Scientist: A phenylalanine sits at the heart of this site on copper resistance protein C, with lysines close by. How would a nanobody hold on to it? Here are the two chains, each numbered straight along the sequence shown rather than by an antibody scheme.

Target, copper resistance protein C: MSMKKLLTAGALLASLAVTSQAFAHAHLKSQTPAADSTVTAPADLRLVFSEGVEAAFTKVVITHDGAPVAVKPLTTEGDKKTLIVTPEAPLTAGEYKVEWHAVSVDTHKSEGAYQFKVGQ

Starting nanobody: EVQLVESGGGLVQTGGSLRLSCTASGSISRFDGMGWYRQVPGTQYELVAGITDRGTTNYEDSVKGRFTISRDNAKNTLYLQMNSLKPEDTGMYYCAGLAEDEPALSWGQGTQVTVSS

Computed backbone of the complex, before any changes:
């Protein structure tokens, strides 16, 4: 068996392995404000995911000291990897809990939660 | 278990229009969000239009101004009005819905849309 035939077979196997990664779930990689941080009131929240998420199927619930915070319709940017959550009114001081339920571009659900504080 | 069935696909010339329908076997009010995916041969699935249970719509840039999504809960039907069709709109179109009690999207079988030049 020649070295060229072995290299061709290896390339085909690598191609098959790449297609299996299309089923990965979206995971929250970072957020602003950062989890467990204390910040000045931000204009919006930005959730950065490992892959694109669909705003039409994604939900974000924010509570401020136990009370719901009204938000505008969700938007995305950066190949749908950044989810933008814009409060209807400026955030005030206190503790904020963020619960998210996302659907990735690969059509799978994922969810999580984090918290941050607004100081001053 | 709710099943989704698409219809309204077909062959149309560039600049033409089609209206896709998606009928549910049960109540579509159980879906928090619904949408239309398309797959152009050789590509990944793309959500081209979505609508929430409150009526907020979301569109891919390539279809904005040409496609209109709507849902009629009384008829258990999701629609996609497609105007000013282009050859790049050719593909298999799938209705999808997200139910709170399901781990993943519910999908229909698809309807073919073919736009000739």
């Amino acid at each position: 068996m020649s070295m060229k035939k072995l290299l061709t077979a290896g390339a085909l196997l690598a191609s098959l392995a790449v297609t299996s990664q299309a089923f990965a779930h979206a995971h929250l990689k970072s957020q602003t404000p950062a989890a467990d941080s204390t910040v000045t009131a931000p204009a919006d929240l930005r959730l950065v995911f490992s892959e694109g998420v669909e705003a039409a199927f994604t939900k974000v619930v924010i509570t401020h000291d136990g009370a719901p915070v009204a938000v505008k319709p969700l938007t995305t940017e950066g190949d749908k990897k950044t989810l933008i959550v814009t409060p209807e009114a400026p955030l005030t001081a206190g503790e904020y809990k963020v619960e998210w339920h996302a659907v990735s571009v690969d059509t799978h659900k994922s969810e999580g939660a984090y918290q941050f504080k607004v100081g001053q | 278990e709710v099943q989704l069935v698409e219809s309204g696909g077909g062959l149309v010339q560039t600049g033409g229009s089609l209206r896709l329908s998606c009928t549910a076997s049960g109540s579509i009010s159980r879906f928090d969000g619904m949408g239309w995916y398309r797959q152009v041969p050789g590509t990944q699935y793309e959500l081209v239009a979505g609508i929430t249970d409150r009526g907020t719509t979301n569109y891919e840039d390539s279809v904005k101004g040409r496609f209109t999504i709507s849902r009629d809960n009384a008829k258990n039907t999701l629609y996609l009005q497609m105007n000013s069709l282009k050859p790049e709109d050719t593909g298999m179109y799938y209705c999808a819905g997200l139910a709170e009690d399901e781990p993943a999207l519910s999908w229909g079988q698809g309807t073919q849309v073919t736009v000739s030049s």

Colleague: That phenylalanine is F57 of the target, and K59 and K109 are the lysines. Everything here is computed: the structures are models and the rankings are predictions, with no laboratory measurement of affinity behind them. In the starting model, the binder's Y37, L47, L98 and L105 all rest against F57. D32, in CDR1, forms a salt bridge with K59, and E60 forms one with K80. In CDR3, L98 also lies along K109, while E102 gives K109 a hydrogen bond from its backbone.

Scientist: Take CDR1 of the binder. What happens with G to L at position 33?

Colleague: This variant ranks worse, so the starting design remains the best design so far. G33 makes only light contact with the target's A56 and F57, and the leucine has no position the model can vouch for. A likely reason is size: glycine has no side chain, and leucine may need room that isn't there.

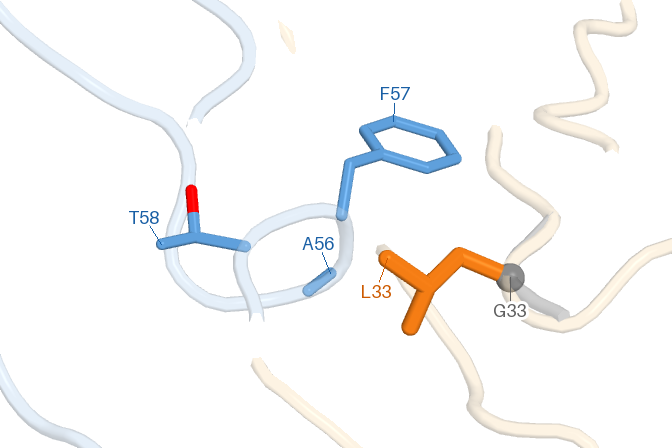
Close-up of G33L, with the old side chain in gray, the new one in orange and target residues A56, F57 and T58 in blue, the variant being laid onto the earlier design's pose. Throughout, dashed lines are the polar contacts of just the one model drawn; some don't hold up in repeat predictions, and the text doesn't count them.

Scientist: And R to I at position 30, also in CDR1?

Colleague: The ranking holds level, and the best design so far is unchanged. Neither R30 nor I30 keeps a stable contact with the target. Swapping a charged side chain for a greasy one probably matters little here because the residue isn't part of the working interface.

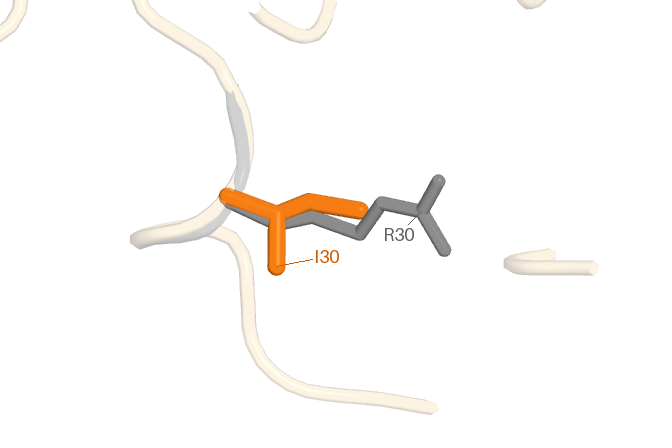
Close-up of R30I, with the old binder laid onto the new pose and no target residue near enough to be drawn.

Scientist: Now two mutations together: G to Q at position 33, and L to G at position 98 in CDR3.

Colleague: The modelled interface deteriorates, and the pair is not carried forward. L98 starts out against F57 and K109 of the target. With glycine there, that side chain is gone, and the model can't place either new residue reliably. Lost greasy contact at 98 may contribute, as may the bulk of Q33, but the pair can't be separated.

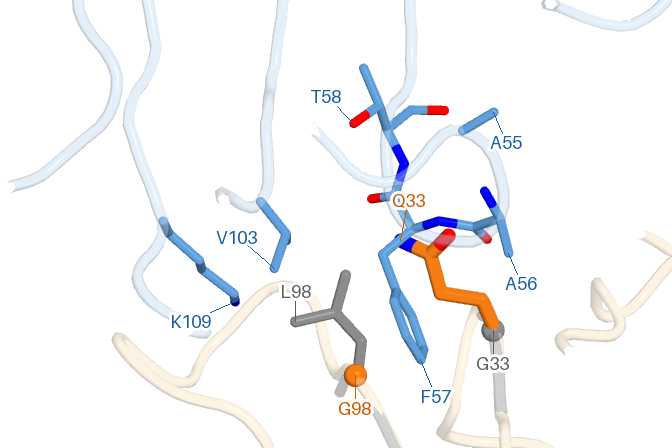
Close-up of G33Q and L98G, laid onto the earlier design's pose, with target residues A55, A56, F57, T58, V103 and K109.

Scientist: What if position 98 gets a ring instead? L to F at position 98, along with P to G at position 103, both in CDR3.

Colleague: That variant is predicted to weaken binding, so the starting design still leads. L98 has its contacts with F57 and K109, and P103 only grazes K109. After the change, neither residue has a dependable modelled position. The larger phenylalanine may not fit where leucine did, though the change at 103 came with it and could share the blame.

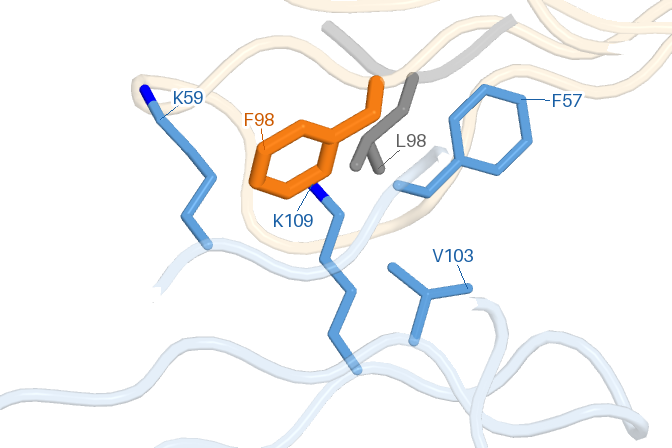
Close-up of L98F, with target residues F57, K59, V103 and K109.

Scientist: D32 has that salt bridge with K59. What does D to Y at position 32 do?

Colleague: It ranks far better and becomes the best design so far. D32 touches K59 and pairs with its charge. Y32 gives up that pairing but lies against both F57 and K59, while the binder's E100, in CDR3, now forms a salt bridge with K59. An aromatic ring plausibly suits the greasy F57 and the long lysine side chain, with E100 supplying the negative charge that D32 used to provide.

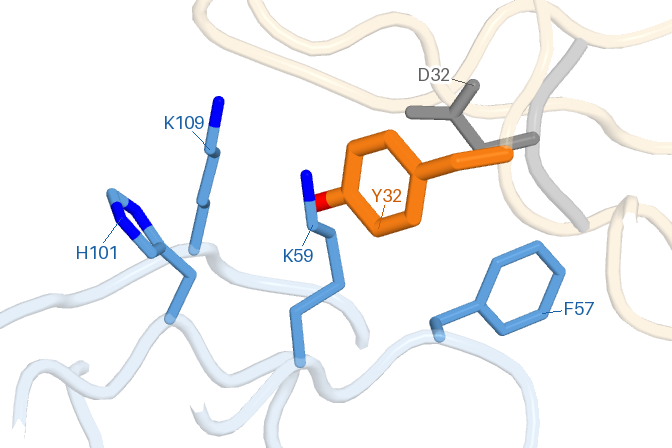
Close-up of D32Y, with target residues F57, K59, H101 and K109.

Scientist: With Y32 in place, consider CDR2: G to Y at position 50.

Colleague: The modelled interface deteriorates sharply, and G50 stays. The glycine is in slight contact with A56 of the target, and the tyrosine can't be placed with confidence. Going from no side chain to a large ring probably asks for more space than this spot offers.

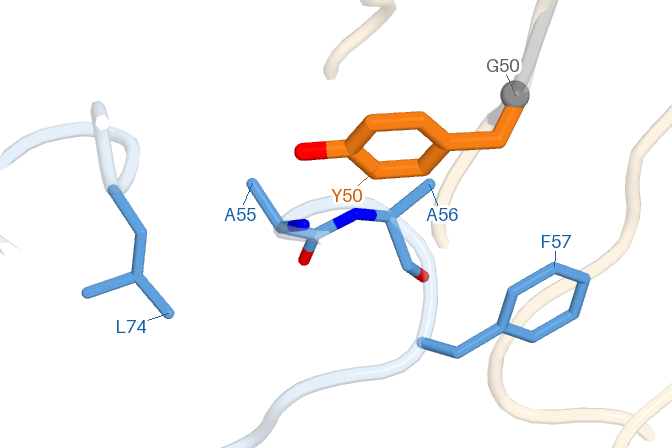
Close-up of G50Y, laid onto the earlier design's pose, with target residues A55, A56, F57 and L74.

Scientist: Two more in CDR2, made together: R to G at position 54 and N to E at position 58.

Colleague: This variant is predicted to strengthen binding, and both mutations are carried forward. R54 had only a glancing contact with V71, and G54 has none that lasts. N58 lightly touched A55, A56 and L74, whereas the side chain of E58 hydrogen-bonds to the backbone of A55 and A56 and rests against both. T52 of the binder also gains contact with A56. One drawback is that E58 sits near the target's E54, which is negative too. The new contacts at 58 may account for the gain, but nothing here separates that mutation from the one at 54.

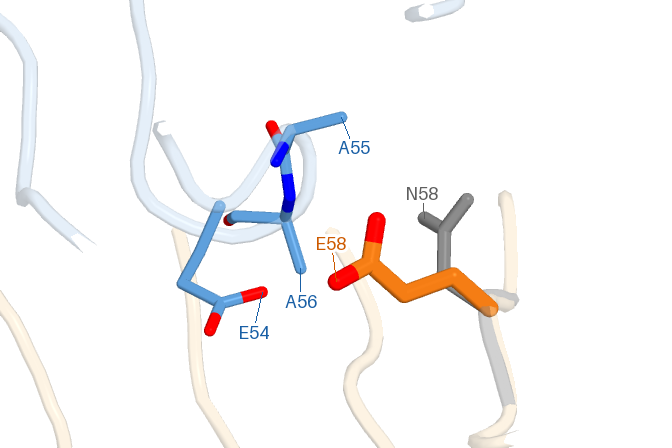
Close-up of N58E, with the old binder laid onto the new pose and target residues E54, A55 and A56.

Scientist: Back to position 32, with Y to M.

Colleague: It ranks far lower, so Y32 is kept. The contacts don't explain the size of the drop: in the current model the tyrosine rests on K59, and so does the methionine. What disappears is the aromatic ring, so its character may matter in a way a simple list of neighbours misses.

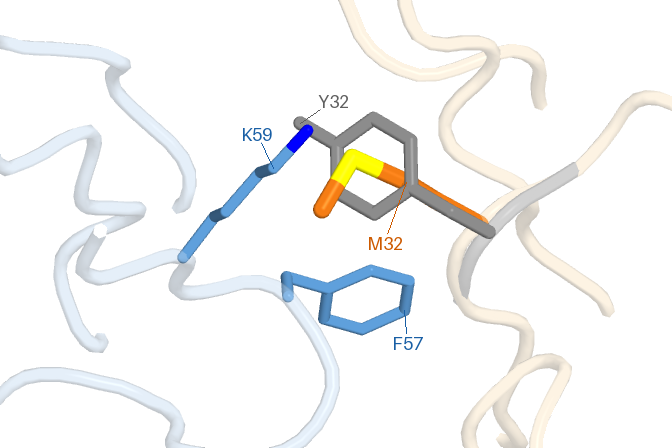
Close-up of Y32M, with the old binder laid onto the new pose and target residues F57 and K59.

Scientist: And position 98 by itself, L to N?

Colleague: The modelled interface improves, and N98 joins the best design so far. The leucine offered greasy contact with F57 and K109. The asparagine still lies against F57, but its side chain also hydrogen-bonds to the backbone of F57 and to K109. Around it, A96 now meets F57, A99 makes a backbone hydrogen bond to K109, and L105 reaches V103. The likely reason is polarity, since asparagine can form hydrogen bonds that leucine's side chain cannot.

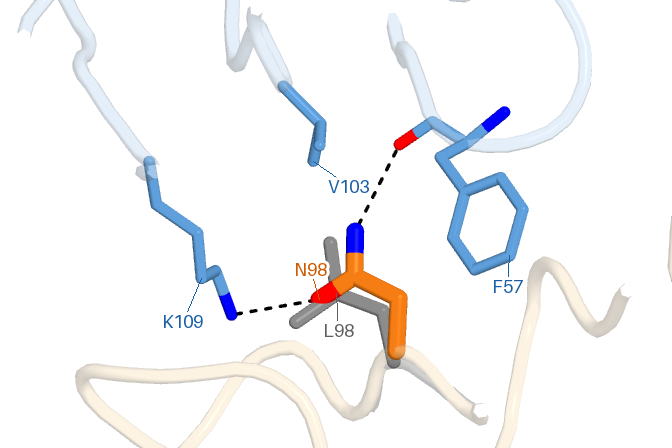
Close-up of L98N, with target residues F57, V103 and K109.

Scientist: Now a pair across two loops: Y to S at position 32 and A to I at position 96.

Colleague: The pair ranks far worse and is dropped. S32 leaves K59 and only brushes A56. I96 keeps the contact A96 had with F57, yet L105 loses its own contact with F57. Losing the ring at 32 is a reasonable suspect, given how the methionine fared there, but the isoleucine may also do harm.

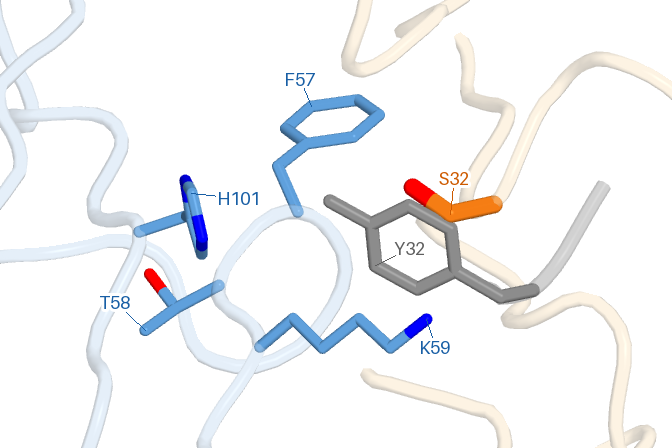
Close-up of Y32S, with target residues F57, T58, K59 and H101.

Scientist: Something smaller, then: G to S at position 33 together with A to S at position 99.

Colleague: Binding is predicted to weaken greatly, and the best design so far stands. On paper little is lost. S33 gains contact with F57, and S99 keeps the backbone hydrogen bond to K109, though T52 no longer touches A56. Those contacts don't account for so large a fall. Even a small side chain at 33 may disturb a close fit, but the two mutations can't be told apart.

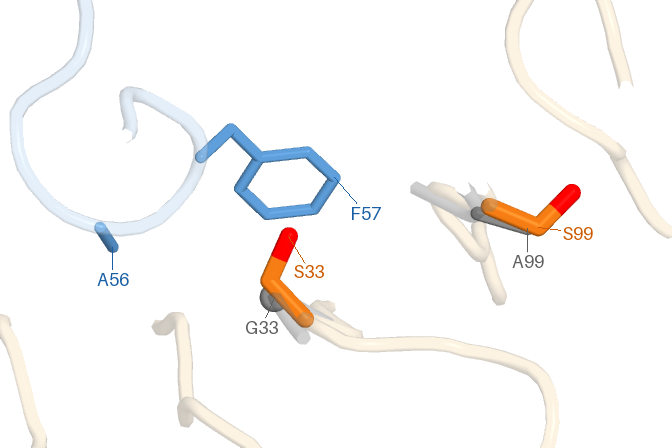
Close-up of G33S and A99S, with target residues A56 and F57.

Scientist: How about E to D at position 58, keeping the charge but shortening the side chain?

Colleague: There is no real change in rank, and E58 is retained. The glutamate touches A56 and its side chain hydrogen-bonds to the backbone there. The aspartate shows neither contact, and still sits near the like-charged E54. So those contacts with A56 may count for less in the prediction than they appear to.

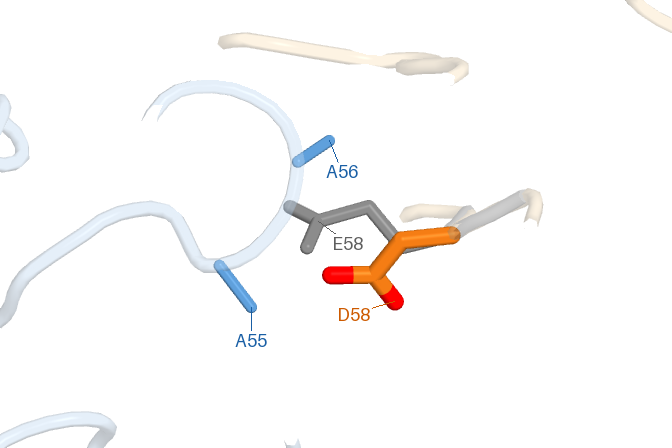
Close-up of E58D, with the old binder laid onto the new pose and target residues A55 and A56.

Scientist: A96 faces F57. What about A to F at position 96?

Colleague: This one ranks much lower, and A96 remains. The alanine rests against F57, but the model finds no reliable place for the phenylalanine. Two aromatic rings could in principle stack, yet the new one is probably too large for the space beside F57.

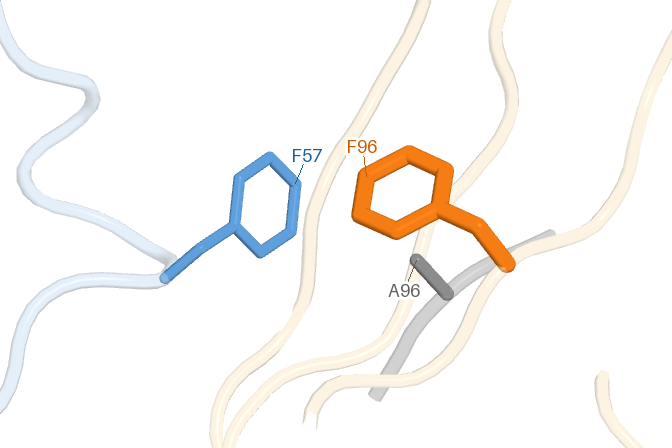
Close-up of A96F, with target residue F57.

Scientist: And Y to F at position 32?

Colleague: It ranks on a par with the best design so far, which keeps its tyrosine. Y32 rests on K59, and F32 rests on K59 and T58. Since only the hydroxyl is removed, the ring appears to be what counts, which fits the poor showing of methionine.

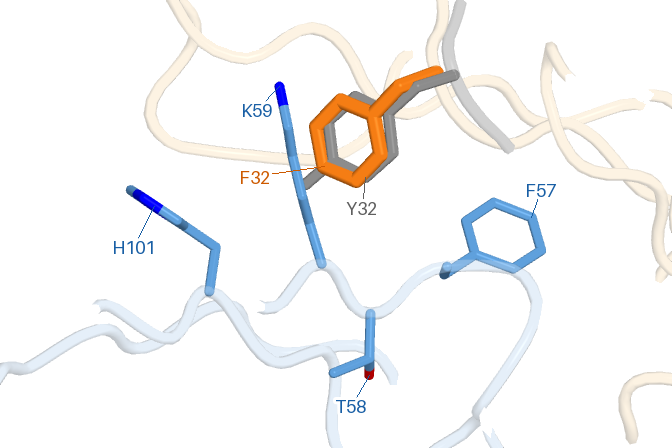
Close-up of Y32F, with target residues F57, T58, K59 and H101.

Scientist: Two in CDR3: N to V at position 98 and L to Y at position 105.

Colleague: The modelled interface becomes far worse, and neither mutation is kept. N98 had its hydrogen bonds to the F57 backbone and to K109, and L105 had contact with F57 and V103. None of that survives with any confidence. Valine's side chain can't hydrogen-bond, which probably hurts, but the bulkier tyrosine may be equally at fault.

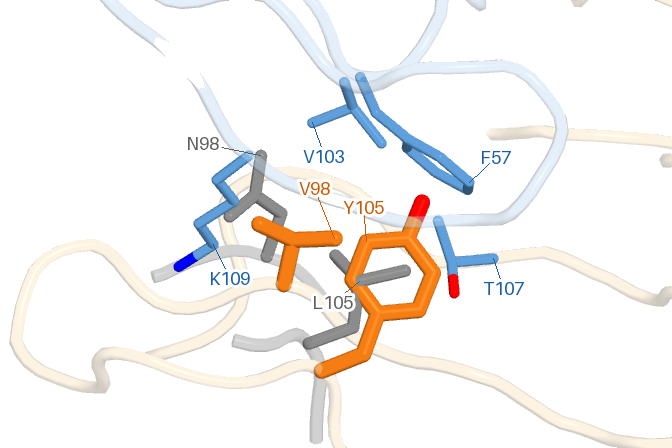
Close-up of N98V and L105Y, with target residues F57, V103, T107 and K109.

Scientist: And P to L at position 103?

Colleague: The ranking barely moves, so P103 stays. Proline and leucine alike make only slight contact with K109, which suggests that this residue sits at the margin of the interface.

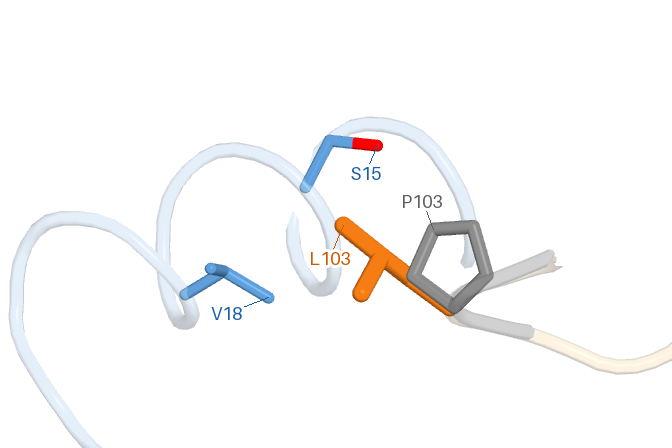
Close-up of P103L, with the old binder laid onto the new pose and target residues S15 and V18.

Scientist: Which design comes out on top, then?

Colleague: The one carrying D32Y, R54G, N58E and L98N. It ranks far better than the starting design, and its interface is modelled with confidence.

Best design: EVQLVESGGGLVQTGGSLRLSCTASGSISRFYGMGWYRQVPGTQYELVAGITDGGTTEYEDSVKGRFTISRDNAKNTLYLQMNSLKPEDTGMYYCAGNAEDEPALSWGQGTQVTVSS

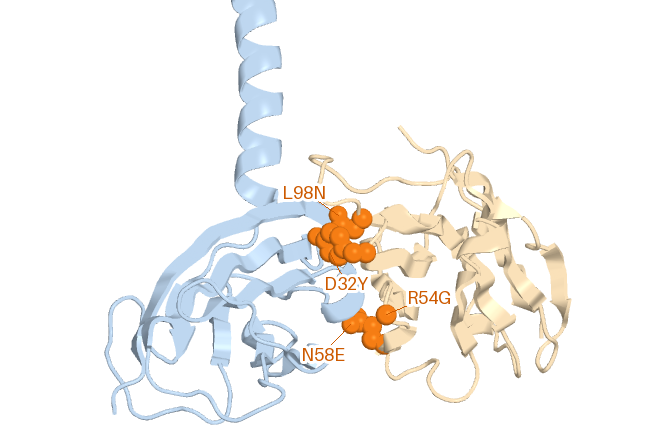
The whole final complex, with the target in pale blue, the binder in pale orange and the side chains that differ from the start as orange spheres.

Scientist: So what does this target want from a binder?

Colleague: The predictions favor a snug, mostly greasy surface around F57, with polar and charged partners for the lysines. Position 32 needs an aromatic ring: tyrosine and phenylalanine rank alike, while aspartate and methionine rank well below tyrosine. E100 supplies the negative charge for K59. At 98, asparagine is favored over leucine, as it can both touch F57 and hydrogen-bond. Phenylalanine, glycine and valine did poorly there, though always alongside another mutation.

Scientist: And where should a designer hold back?

Colleague: Wherever the fit looks tight. Keep glycine at 33 and 50 and alanine at 96, because leucine, tyrosine and phenylalanine, respectively, were each predicted to be harmful on their own. Leucine at 105 is worth keeping for its contact with F57 and V103, though its replacement was never tested alone. Y37, L47 and W107 complete the greasy framework contacts, and the backbones of A99 and E102 hold K109. At 58, glutamate and aspartate rank alike, but the gain from adding glutamate came together with glycine at 54, so credit for it stays open. Positions 30 and 103 tolerated a greasy replacement without gain, so they look like poor places to seek stronger predicted binding.